The target is the DUF3343 domain-containing protein from Gudongella.

Target sequence: MKREEYGIITFESTHHAMAAESYLKGQGIFTKTIPTPRDITLSCGLSIMIIKDDIERVKEFRSKGDFRSKAIYSLVIEDGNRKLEMLE

Starting binder sequence: HPPTLEELQEQARDLFVEIIQAVQDAVEERGIRSVREILRIIRRKARRYRRVVRRIRRAGGEFDAEKLVEALRYVLRYFDEDDANEIIDFVLQ

The predicted pose of the binder on its target:
Amino acid sequence: MKREEYGIITFESTHHAMAAESYLKGQGIFTKTIPTPRDITLSCGLSIMIIKDDIERVKEFRSKGDFRSKAIYSLVIEDGNRKLEMLE
Amino acid sequence: HPPTLEELQEQARDLFVEIIQAVQDAVEERGIRSVREILRIIRRKARRYRRVVRRIRRAGGEFDAEKLVEALRYVLRYFDEDDANEIIDFVLQ
Repeated sequence: MKREEYGIITFESTHHAMAAESYLKGQGIFTKTIPTPRDITLSCGLSIMIIKDDIERVKEFRSKGDFRSKAIYSLVIEDGNRKLEMLE
Repeated sequence: HPPTLEELQEQARDLFVEIIQAVQDAVEERGIRSVREILRIIRRKARRYRRVVRRIRRAGGEFDAEKLVEALRYVLRYFDEDDANEIIDFVLQ
């Protein structure tokens, strides 16, 4: 049984997404730029995917105002079934 | 007034995102796996994107599409490498 767990960071604008990606990479966080999942609304079309283990660290950076973002989601994919849950 | 270099950069990014979203919808919602069909769907958007990039270059700038290509390749992750590269190359012409 295969289980994948990620964080998804969403943004108000593509500008914020690019700035956040640069910041997070500079902090040594592996990021992947992806299209925003279609079931997430009211966000720009680019999002950043991170591994589960980095979620709490990214939340900390966000809370300090180190980058601008709209929301952070948990994405779990298990045997082809995906669940998306807003964390903050 | 005519667009600034910064405004052209933003236009190029937004057009590329539109392309990514069109491919995402085609692949994920409609189940399309034909390179020919994908190219047909994105042709006009890709042409508009390339026009804006040419304007950026004529203004003395460059447009870095690396992260946008990464997102497009993610959408195309179930295509074989040659097919994905063909679609990406079509956008970047």

All structures and changes in binding described here are computed predictions, not experimental observations.

## Round 1: positions 14 and 71

The starting binder, the initial reference, receives D to S at position 14 and A to G at position 71. D14, on helix 1, only grazes target T14, while A71, on helix 3, rests against target T33 and I34.

Predicted affinity falls, and the variant has no reliable bound arrangement. Glycine removes a packing methyl group and tends to loosen helices, a plausible cause, though either mutation could be responsible.

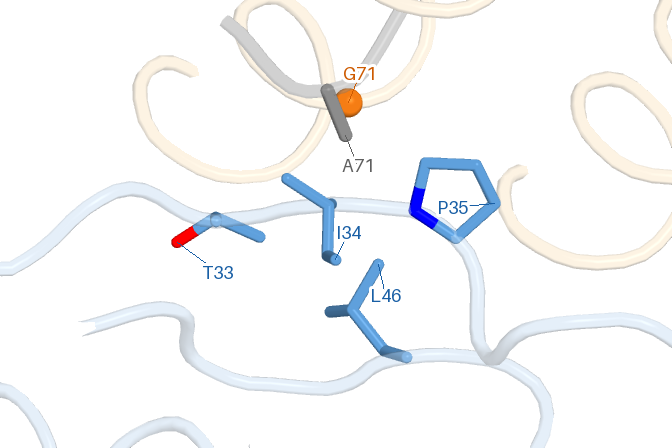
A to G at position 71 beside target T33, I34 and P35, with the old side chain in gray, the new residue in orange and target residues in blue. In every panel, a dashed line is a polar contact in that particular model; the text follows the consensus of the predictions, so the two can differ.

## Round 2: positions 14 and 71

The mutations are D to N at position 14, at the edge of target T14, and A to D at position 71, against target T33 and I34.

This variant is predicted to bind worse, and its placement is uncertain. Asparagine is a mild substitution, whereas aspartate may bring a charge into a snug site with little access to water.

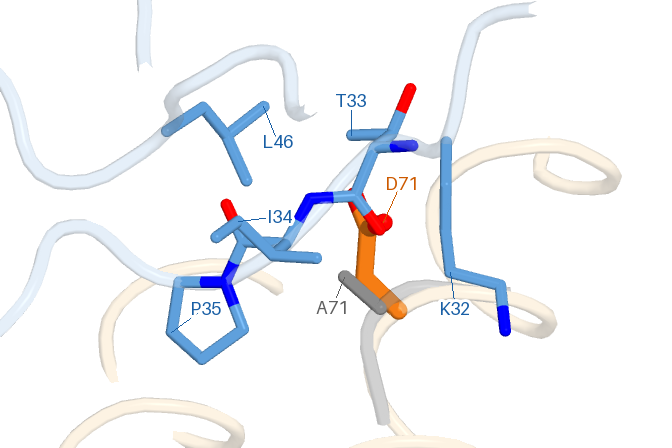
A to D at position 71, overlaid on the reference pose near target T33, I34 and P35.

## Round 3: positions 67 and 70

Helix 3 takes K to S at position 67 and E to F at position 70. K67 lies along target M18 and forms a salt bridge with target E21, and E70 touches target K32.

The result is inferior by the score, with no dependable pose. Serine probably cannot replace lysine's reach, and phenylalanine gives up a negative charge beside a target lysine.

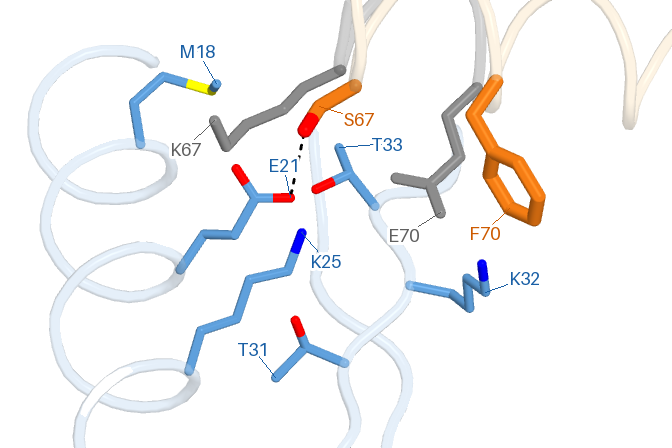
K to S at position 67 and E to F at position 70, with target M18, E21 and K32.

## Round 4: positions 17 and 71

Two side chains grow: V to I at position 17 and A to F at position 71. V17, on helix 1, covers target G45, and A71 meets target T33 and I34.

By the model, the variant is less likely to bind, and no clear complex emerges. An aromatic ring may be too bulky for the space alanine occupies, although the effect of isoleucine is not separated.

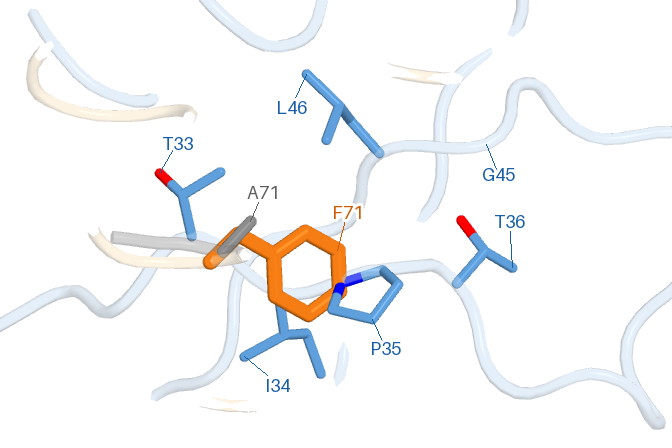
A to F at position 71, superimposed on the reference pose by target T33, I34, P35 and L46.

## Round 5: positions 14, 67 and 70

This round combines D to E at position 14, K to R at position 67 and E to F at position 70. D14 brushes target T14, K67 contacts target M18 and E21, and E70 leans on target K32.

Predicted affinity is lower, so the starting design remains the reference. There is no trustworthy pose to explain why. The first two mutations preserve charge, which casts some suspicion on F70, also present in round 3.

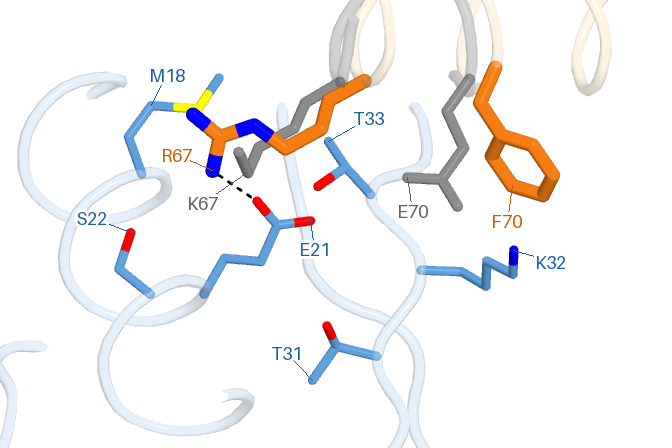
K to R at position 67 and E to F at position 70, near target M18, E21 and K32.

## Round 6: positions 25 and 67

The binder receives D to E at position 25 and K to Q at position 67. D25, on helix 1, scarcely reaches target R38. K67 rests on target M18 and pairs with target E21.

Predicted affinity rises sharply, and this variant becomes the reference. The longer E25 lies against target R38. Q67 gives up the salt bridge but keeps touching target M18 and E21, and adds packing and a hydrogen bond with target T33. Extra reach at 25 and a well-placed amide at 67 may both contribute.

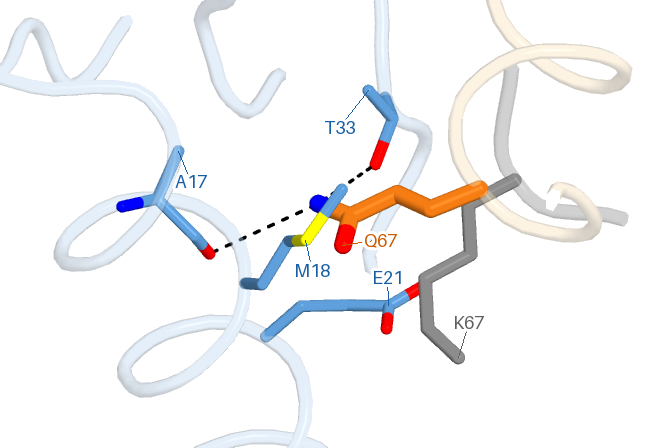
K to Q at position 67 among target A17, M18, E21 and T33.

## Round 7: positions 13 and 67

Next come R to E at position 13 and Q to M at position 67. R13, on helix 1, hydrogen-bonds to target T14 and touches target M18. Q67 contacts target M18, E21 and T33.

Predicted affinity is about the same, and the reference stays. E13 still bonds to target T14. M67 loses the bond to target T33 but reaches target A17, while binder E70 picks up a bond to that threonine. Some helix 1 packing on target L46 and R38 disappears, so gains and losses may cancel.

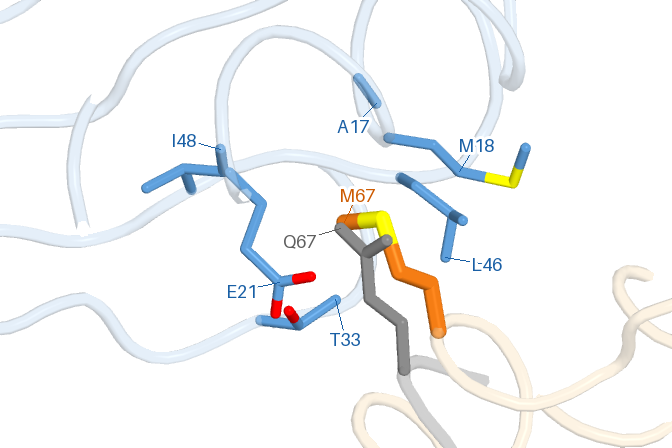
Q to M at position 67, with target A17, M18, E21 and T33.

## Round 8: positions 17, 66 and 88

The mutations are V to L at position 17, E to R at position 66 and I to V at position 88. V17 sits on target G45 and L46. Neither E66 on helix 3 nor I88 on helix 4 has a lasting target contact.

The variant is predicted to bind better, and all three mutations carry forward. L17 covers the same target residues, perhaps more fully. R66 forms a salt bridge with target E21, despite the nearby positive charge of target K25, and V88 still makes no steady contact. Elsewhere, hydrogen bonds appear to target H15, T33 and the M18 backbone, while some packing is lost. The larger hydrophobe and the new charge pair are both plausible contributors.

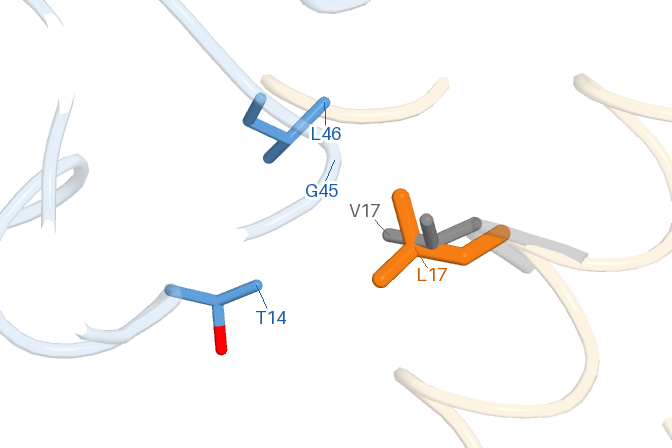
V to L at position 17 beside target T14, G45 and L46.

## Round 9: positions 66 and 67

Helix 3 takes R to E at position 66 and Q to S at position 67. R66 pairs with target E21. Q67 nestles among target M18, E21, T33 and L46, hydrogen-bonding to that threonine and to the backbone of target A17 and M18.

By the score, this variant is inferior. E66 loses the salt bridge, and S67 bonds to target E21 but packs only against target T33. The lost charge pair and shorter side chain probably outweigh contacts gained elsewhere.

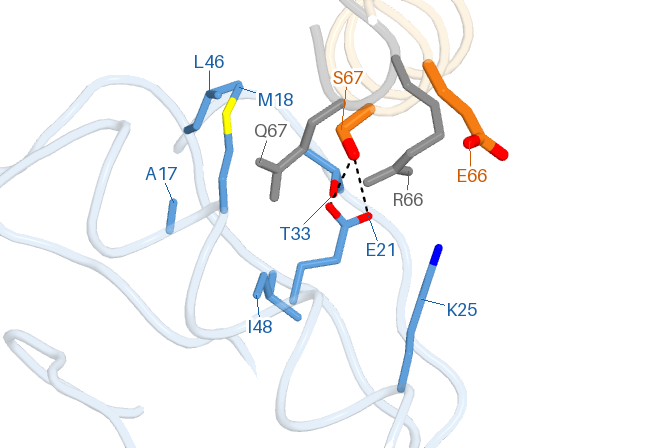
R to E at position 66 and Q to S at position 67, with target M18, E21, K25 and T33.

## Round 10: positions 17 and 71

This round pairs L to A at position 17 with A to D at position 71. L17 covers target G45 and L46, and A71 fits against target T33, I34 and P35.

Predicted affinity falls steeply, and the binder cannot be placed with confidence. Alanine likely leaves a gap at one nonpolar patch while aspartate presses a charge into another.

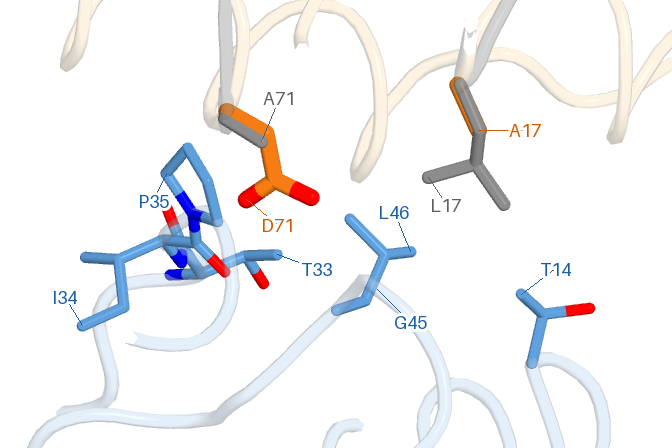
L to A at position 17 and A to D at position 71, overlaid on the reference pose near target I34, P35, G45 and L46.

## Round 11: positions 70 and 74

The mutations are E to F at position 70 and Y to Q at position 74, both on helix 3. E70 touches target K32 and hydrogen-bonds to target T33, though it lies near the like-charged target E21. Y74 spans target K32, I34 and P35.

The model finds this variant far less likely to bind and gives no settled pose. Phenylalanine's side chain cannot make the hydrogen bond, and glutamine lacks tyrosine's broad ring. Either loss could matter.

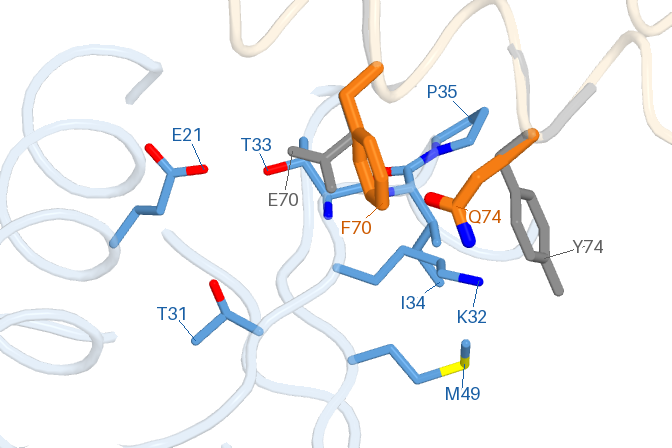
E to F at position 70 and Y to Q at position 74, placed on the reference pose by target K32, T33, I34 and P35.

## Round 12: positions 13 and 29

Helix 1 receives R to Q at position 13 and E to Q at position 29. R13 hydrogen-bonds to target T14 and H15, and E29 has a salt bridge with target R38.

The two designs are comparable by the score, so the reference is kept. Q13 retains a bond to target T14, Q29 only skims target R38, and binder D64 gains contact with target M18. Neither original charge appears essential.

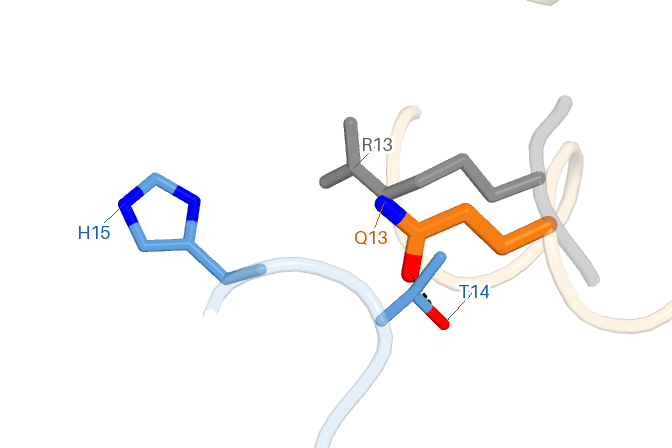
R to Q at position 13 next to target T14 and H15.

## Round 13: positions 13 and 75

The binder takes R to F at position 13 and V to A at position 75. R13 bonds to target T14 and H15, while V75, on helix 3, rests on target P35.

Predicted affinity is higher, making this the new reference. F13 trades hydrogen bonds for packing across target T14, M18 and L46, a largely nonpolar surface that should suit a ring. A75 hardly reaches target P35, but binder Q24 now touches that proline and bonds to the backbone of target T36. The ring, a closer approach allowed by alanine, or both could account for the gain.

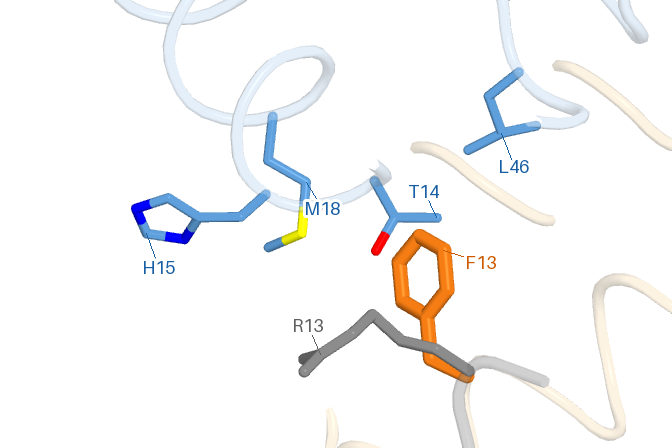
R to F at position 13, with target T14, H15, M18 and L46.

## Round 14: positions 13 and 66

The mutations are F to Y at position 13 and R to I at position 66. F13 lies across target T14, M18 and L46, and R66 pairs with target E21.

This variant is predicted to bind much worse. Y13 instead touches target R38 and bonds to its backbone, suggesting a shifted pose, and I66 has no steady contact. A hydroxyl may be unwelcome on the nonpolar patch, but the missing salt bridge could also be responsible.

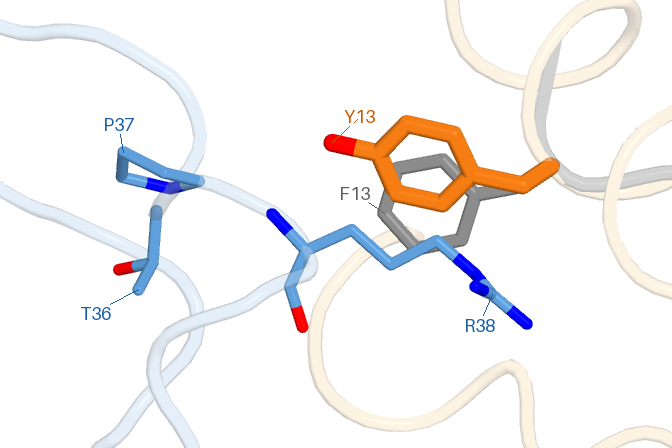
F to Y at position 13 near target T36, P37 and R38, with the reference binder overlaid on the variant's pose.

## Round 15: positions 21 and 24

Helix 1 takes Q to T at position 21 and Q to Y at position 24. Q21 lightly touches target R38 and G45. Q24 sits against target P35 and R38 and bonds to the backbone of target T36.

Predicted affinity is far lower, with no reliable complex. Tyrosine may be too large to reproduce glutamine's backbone bond, and the branched threonine may weaken the helix.

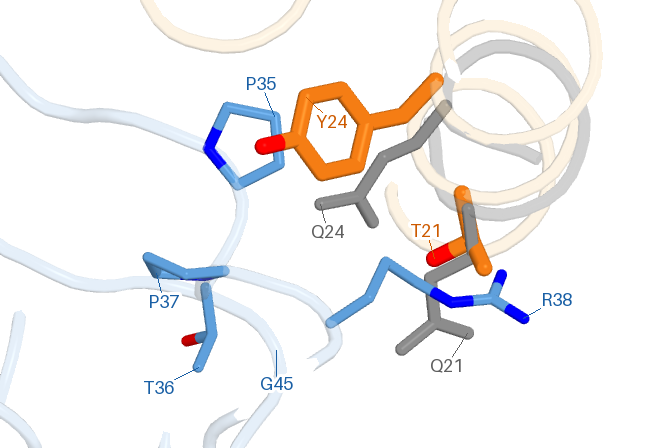
Q to T at position 21 and Q to Y at position 24, beside target P35, T36, R38 and G45.

## Round 16: positions 17 and 29

This round combines L to E at position 17 and E to F at position 29. L17 covers target G45 and L46, and E29 lies against target R38 in a salt bridge.

The variant is inferior by the score. E17 hydrogen-bonds to target T14 instead of packing, and F29 makes no lasting contact. Binder F13 also loses target L46, and Q24 its bond to target T36. One new hydrogen bond probably cannot repay these losses.

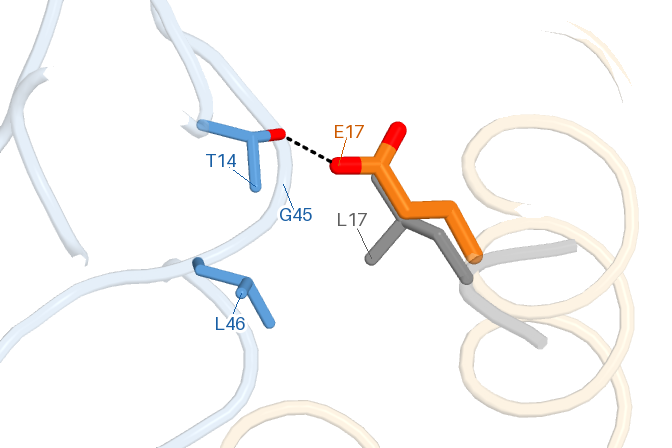
L to E at position 17, with target T14, G45 and L46.

## Round 17: positions 25 and 71

The mutations are E to R at position 25 and A to R at position 71. E25 lies along target R38, and A71 sits against target T33, I34 and P35.

Predicted affinity falls a long way, and the pose is unresolved. R25 would likely repel target R38, while R71 brings bulk and charge to an apparently tight site.

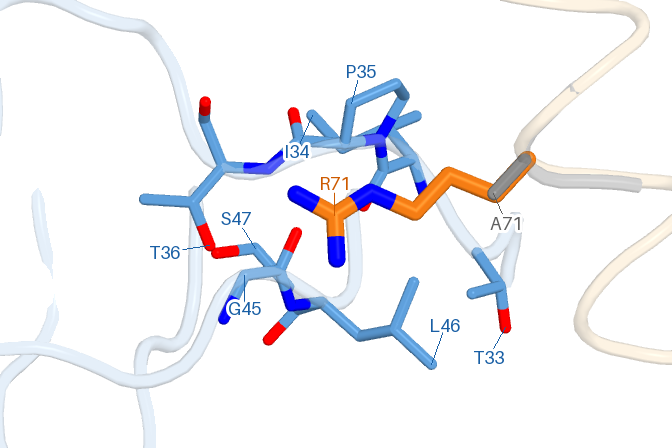
A to R at position 71, superimposed on the reference pose among target T33, I34, P35 and L46.

## The resulting design

The best design is the round 13 variant, with a confidently modelled interface and far higher predicted affinity than the start. Its new residues are F13, L17, E25, R66, Q67, A75 and V88.

Final binder sequence: HPPTLEELQEQAFDLFLEIIQAVQEAVEERGIRSVREILRIIRRKARRYRRVVRRIRRAGGEFDARQLVEALRYALRYFDEDDANEIVDFVLQ

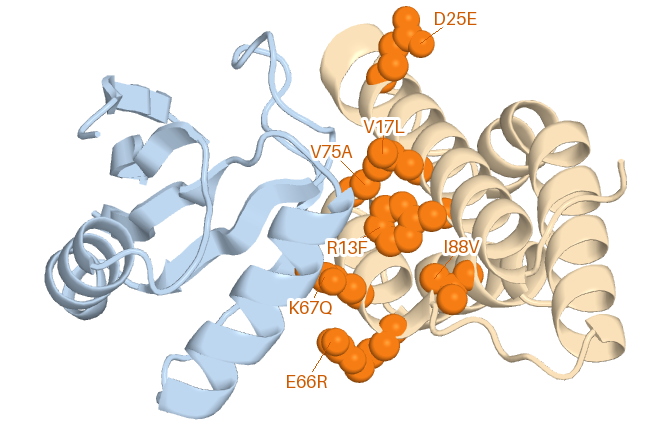
The whole final complex, with the target pale blue, the binder pale orange and side chains that differ from the start as orange spheres.

## What the predictions favor

Binder helices 1 and 3 carry the interface. Mutations always come in combination here, so preferences at single positions are inferences.

On helix 1, the predictions favor nonpolar side chains at 13 and 17: phenylalanine over target T14, M18 and L46, and leucine over target G45 and L46. The unmutated I20 rests on target P35, glutamine at 24 bonds to the target T36 backbone, and glutamates at 25 and 29 meet target R38, though the charge at 29 seems dispensable.

On helix 3, they favor arginine at 66 opposite target E21, and a long, neutral side chain at 67 reaching target M18 and T33, namely glutamine or possibly methionine. L68 touches target L46. Glutamate at 70, a small alanine at 71 and an aromatic tyrosine at 74 follow the target from K32 to P35.

The clearest things to avoid are glycine, charge or bulk at 71 and phenylalanine at 70, since every variant carrying them has lower predicted affinity. Also disfavored, in the combinations tried, are tyrosine at 13 or 24, alanine or glutamate at 17, arginine at 25, loss of arginine at 66, serine at 67 and loss of the ring at 74.